The starting design is a 72-residue minibinder with three helices, modelled against the bacterial toxin YoeB.

Target sequence: MMEIKELRDDLKLYLKKHNLLKKYNKAKGLFENNPLHPSLNTEILEPKHRLIYSFRIDIQYRAIFLYIDDNEIEIIAITNHYK

Starting design: MKFLDDLTPKQEGRVMAYIYKISEALAEYRDAKSKKKAKKALKKPKEEFSSEEPAVKEFLDGIIEDLEKRLQ

The binder's N-terminal loop lies against target D10, L13, Y14 and T79. Helix 1 crosses a hydrophobic patch formed by target I52, L66 and I76, then reaches the target's acidic D69 and D70. Helix 3 meets target I76, R8 and E74. All structures and outcomes here are computed predictions, not laboratory measurements.

## Trial 1: R30Y

Problem: How does R30Y change the binder's engagement with the target?

Solution: It greatly weakens predicted engagement. Binder R30, in helix 1, rests against target Y67 and D69 and forms a salt bridge with D70. With tyrosine, the binder cannot be placed reliably, perhaps because a neutral ring cannot replace that charge pairing.

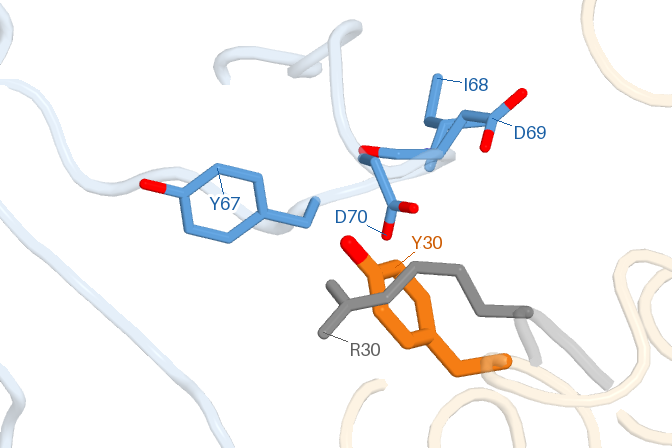
R30Y near target Y67, D69 and D70, with the old side chain gray, the new one orange and target residues blue. Dashes in these pictures mark polar contacts in a single prediction; the description keeps to bonds found in a majority of the models.

## Trial 2: I63W

Problem: Would you expect I63W to loosen the binder's hold?

Solution: Yes, the predicted hold is far looser. Binder I63, in helix 3, touches target I76, whereas the variant has no dependable binding position. Tryptophan may be too bulky for this hydrophobic contact.

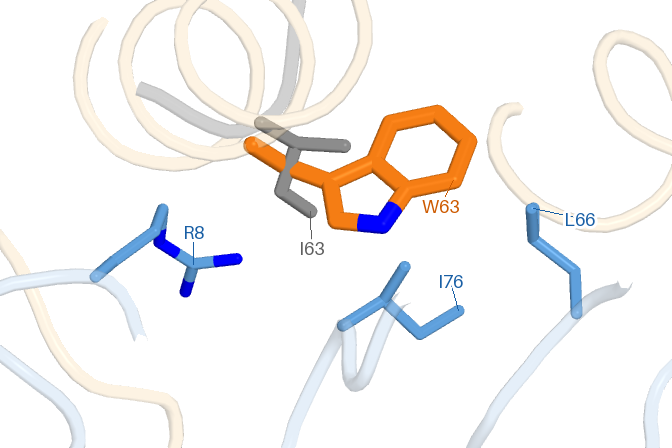
I63W laid onto the earlier design's pose, with target R8, L66 and I76.

## Trial 3: R30W

Problem: Does R30W tend to improve or spoil binding?

Solution: It badly spoils predicted binding. No convincing arrangement replaces the one in which binder R30 pairs with target D70. As with tyrosine, aromatic surface seems a poor substitute for arginine at this acidic site.

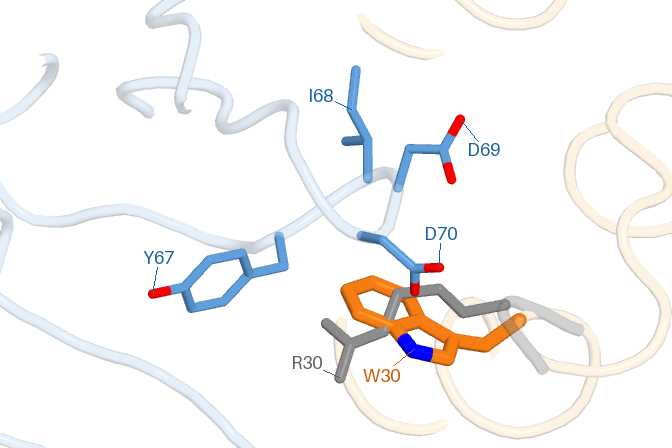
R30W beside target Y67, I68, D69 and D70.

## Trial 4: Y20F and D31F

Problem: Is the variant with Y20F and D31F a stronger binder than the starting design, or a weaker one?

Solution: It is predicted to be stronger, and becomes the working design. In helix 1, binder Y20 hydrogen-bonds to the backbone of target E46 and touches P47, R50 and I52. Lacking the hydroxyl, F20 settles against target H49 and R50. Binder position 31 makes no lasting target contact before or after, but this trial cannot separate the two edits.

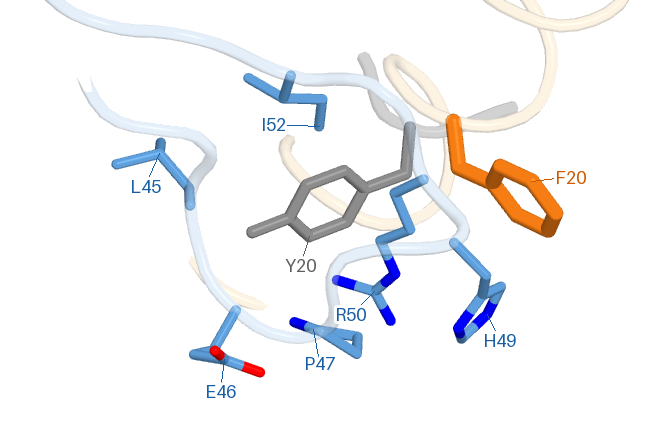
Y20F among target E46, P47, H49, R50 and I52.

## Trial 5: P45L and D66F

Problem: How do P45L and D66F together change the interaction?

Solution: The predicted interaction is about the same, so neither is kept. In helix 3, binder D66 touches target R8 and lies near the like-charged E74, while F66 leans on both. Binder position 45, in helix 2, has no steady target contact either way. Both edits could be neutral, or their effects could cancel.

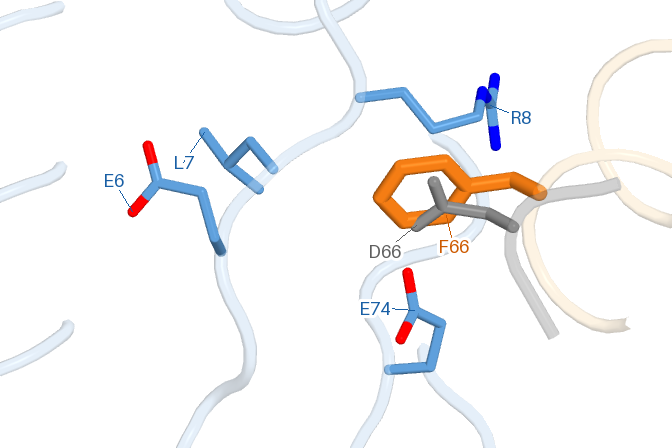
D66F with target E6, L7, R8 and E74.

## Trial 6: D5S and R70K

Problem: What do D5S and R70K do to engagement with the target?

Solution: They sharply weaken modelled engagement. Binder D5, in the N-terminal loop, hydrogen-bonds to target Y14, T79 and the backbone of N80, but the shorter serine only grazes Y14. In helix 3, binder K70 keeps arginine's bonds to target E74 and the E6 backbone. The lost loop bonds look the likelier cause, though neither edit is isolated here.

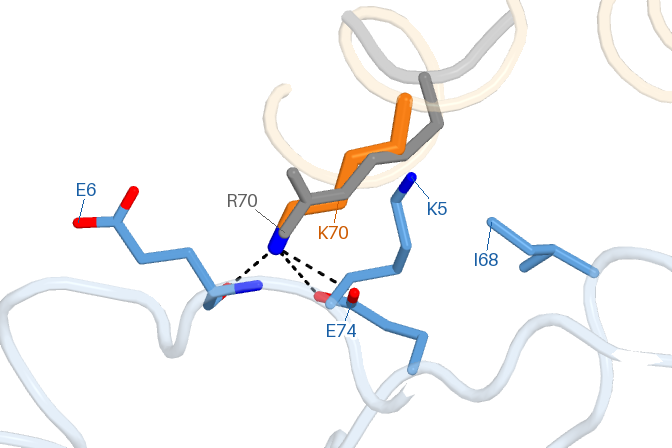
R70K with target K5, E6, I68 and E74.

## Trial 7: G62P

Problem: Would you expect G62P to loosen the hold on the target?

Solution: Yes, the computed hold loosens greatly. Binder G62 only brushes target R8. Proline makes fuller contact there, but binder L67 leaves target E74, and binder R70 loses target K5 and the E6 backbone. Proline lacks the amide hydrogen that helices rely on, so it may distort helix 3.

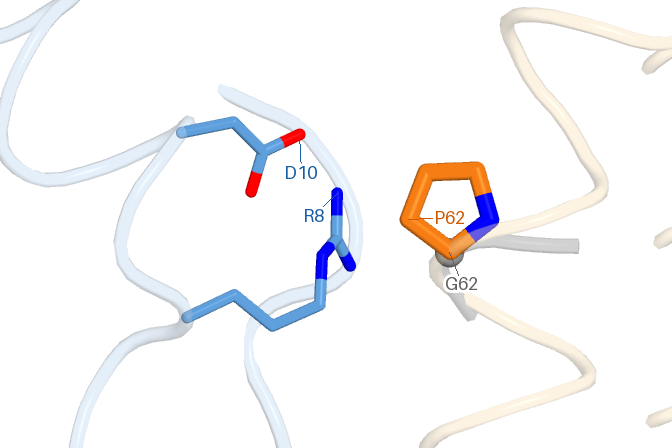
G62P near target R8 and D10.

## Trial 8: F3L and R30K

Problem: Do F3L and R30K tend to improve or spoil binding?

Solution: They severely spoil predicted binding. In the working design, binder F3 lies against target D10 and Y14, and binder R30 reaches along target Y67 to D70. The variant's placement is uncertain. Keeping hydrophobicity at one site and charge at the other is apparently not enough, though either edit could be responsible.

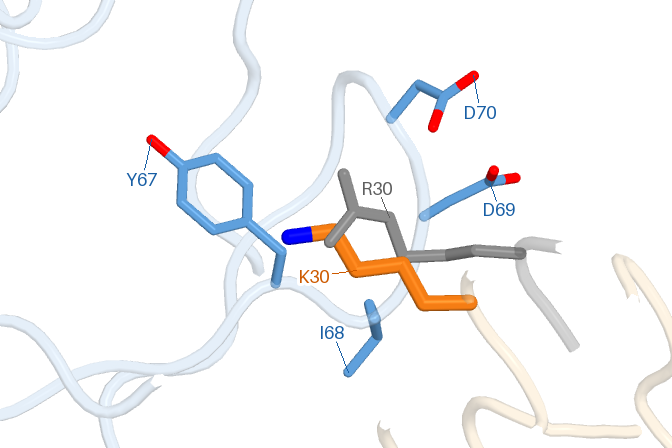
R30K beside target Y67, I68, D69 and D70.

## Trial 9: I19F

Problem: Which better describes the I19F variant, stronger or weaker than the working design?

Solution: It is predicted to be much weaker. Binder I19, in helix 1, nestles among target I52, L66 and I76. Phenylalanine trades L66 for A77, while binder M16 loses target I52 and binder F20 loses target H49. The larger ring probably shifts the helix across this patch.

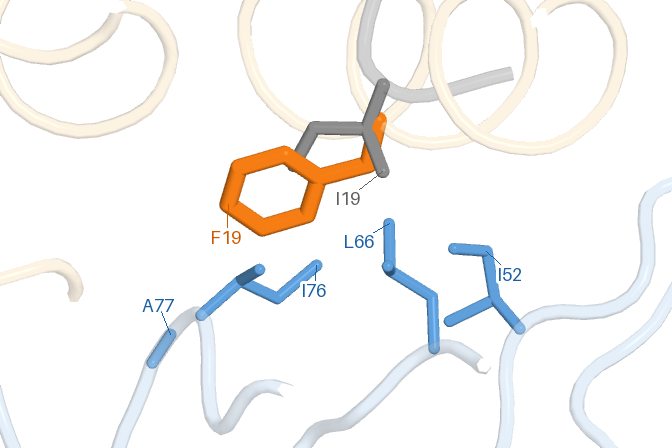
I19F among target I52, L66, I76 and A77.

## Trial 10: D66F

Problem: How does D66F alone change the interaction?

Solution: It greatly weakens the predicted interaction. Binder F66 again lies against target R8 and E74, removing a likely repulsion from E74. Contacts shift elsewhere, however, with binder M16 trading target I52 for I64 and binder I19 losing target L66. That rearrangement may cost more than the local change gains.

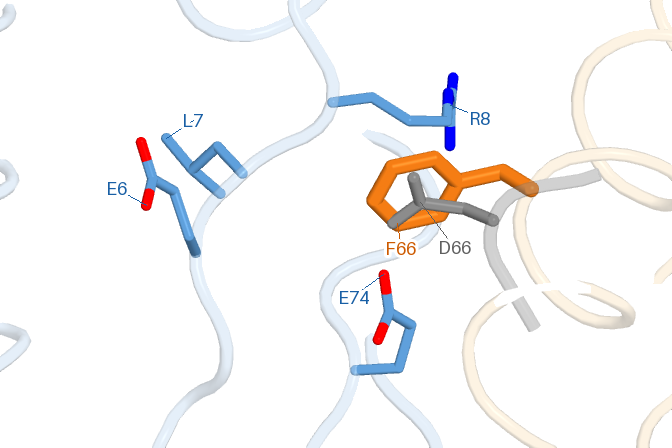
D66F beside target E6, L7, R8 and E74.

## Trial 11: R30N and I63Y

Problem: How do R30N and I63Y affect engagement?

Solution: Predicted engagement is far weaker. The edits remove the binder's charged partner for target D70 and put a large ring where isoleucine meets target I76, and no trustworthy pose results. Both positions have already been sensitive to other edits, so either may contribute.

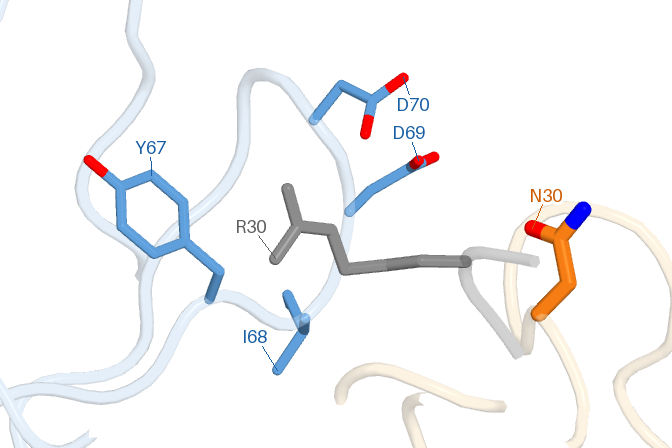
R30N laid onto the earlier design's pose, with target Y67, D69 and D70.

## Trial 12: R70K

Problem: Would you expect R70K alone to loosen the binder's hold?

Solution: No, it tightens the predicted hold and joins the working design. Lysine keeps the contact with target K5, the hydrogen bond to the E6 backbone and the salt bridge with E74, and now rests against E74 instead of I68. Its smaller charged tip may fit better here. This also points to D5S as the damaging edit in trial 6.

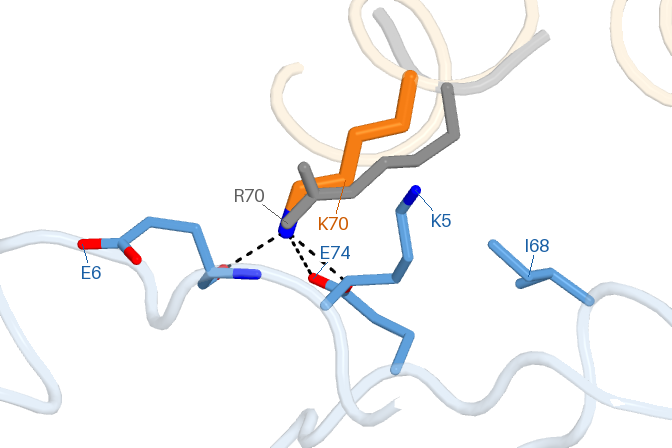
R70K among target K5, E6, I68 and E74.

## Trial 13: P45L

Problem: Does P45L alone tend to improve or spoil binding?

Solution: It improves predicted binding and is carried forward. Neither residue consistently touches the target, so direct contacts do not explain the gain. Elsewhere, binder I22 gains target L66, while binder K33 and K35 lose salt bridges to target D70 and E72, respectively. Removing proline may steady helix 2, a benefit that could have offset D66F in trial 5.

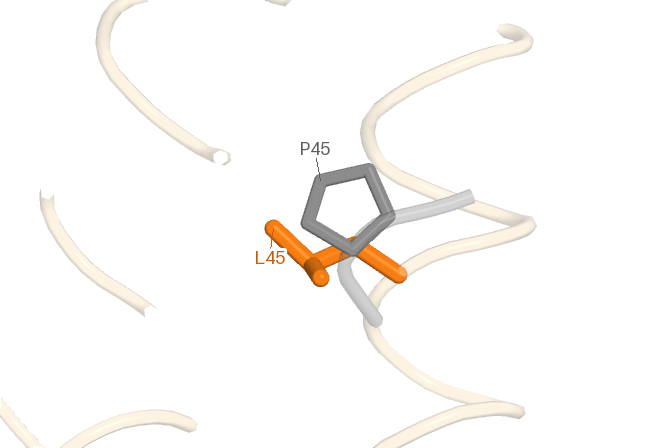
P45L, with no target residue close enough to be drawn.

## Trial 14: L67F

Problem: Is the L67F variant a stronger or a weaker binder than the working design?

Solution: It is modelled as far weaker. Binder L67, in helix 3, touches target I68 and E74, but phenylalanine keeps only E74. Binder Y29 also loses target I68 and D69, and binder K33 loses its salt bridge to D69. The ring may disturb how helices 1 and 3 share this strand of the target.

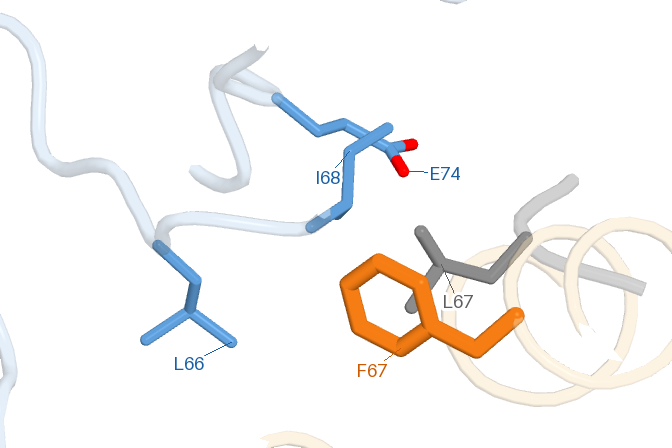
L67F near target L66, I68 and E74.

## Trial 15: R30Y

Problem: How does R30Y change the interaction in the current working design?

Solution: It greatly weakens the predicted interaction. Binder R30 still pairs with target D70, and tyrosine again leaves the binder without a reliable position. The edits kept so far do not appear to make this arginine dispensable.

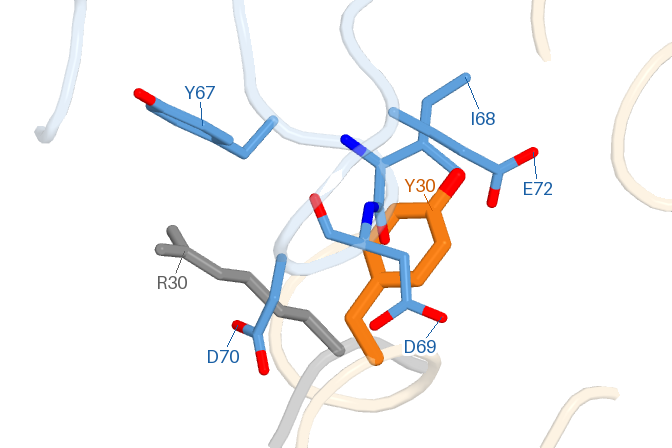
R30Y laid onto the earlier design's pose, with target Y67, D69, D70 and E72.

## Trial 16: F20Y

Problem: How does F20Y change the binder's engagement?

Solution: Predicted engagement is essentially unchanged, and F20 stays. Either ring lies against target H49 and R50, and the restored hydroxyl does not recover its bond to the E46 backbone. This hints that D31F mattered in trial 4, although the design has changed since.

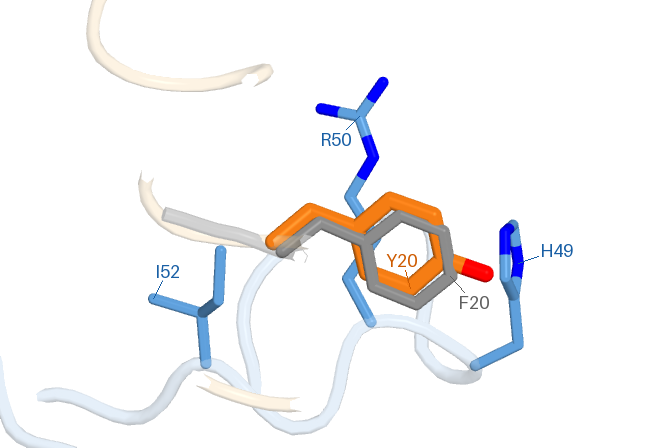
F20Y beside target H49, R50 and I52.

## The resulting design

The best design comes from trial 13. It carries Y20F, D31F, P45L and R70K, and is predicted to bind far better than the starting design.

Final design: MKFLDDLTPKQEGRVMAYIFKISEALAEYRFAKSKKKAKKALKKLKEEFSSEEPAVKEFLDGIIEDLEKKLQ

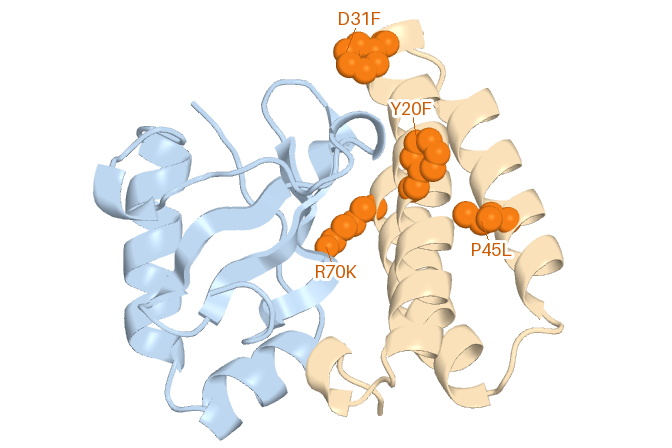
The final complex, with the target pale blue, the binder pale orange and side chains that differ from the start as orange spheres.

## What YoeB wants from a binder

The predictions favor aliphatic side chains over the target's I52, L66, I68 and I76, supplied by binder M16, I19, I22, L26, I63 and L67. Aromatic replacements at binder positions 19, 63 and 67 all fare much worse, whereas position 20 accepts either phenylalanine or tyrosine against target H49 and R50.

Around this patch, they favor specific polar partners: binder R30 for target D70, binder K70 for target E74 and the E6 backbone, and probably binder D5 for target Y14, T79 and N80. Away from the interface, they prefer leucine to proline at binder position 45.

For predicted binding, the binder edits to avoid are replacing R30, shortening D5 to serine, putting proline at 62 or phenylalanine at 66, and adding rings at 19, 63 or 67.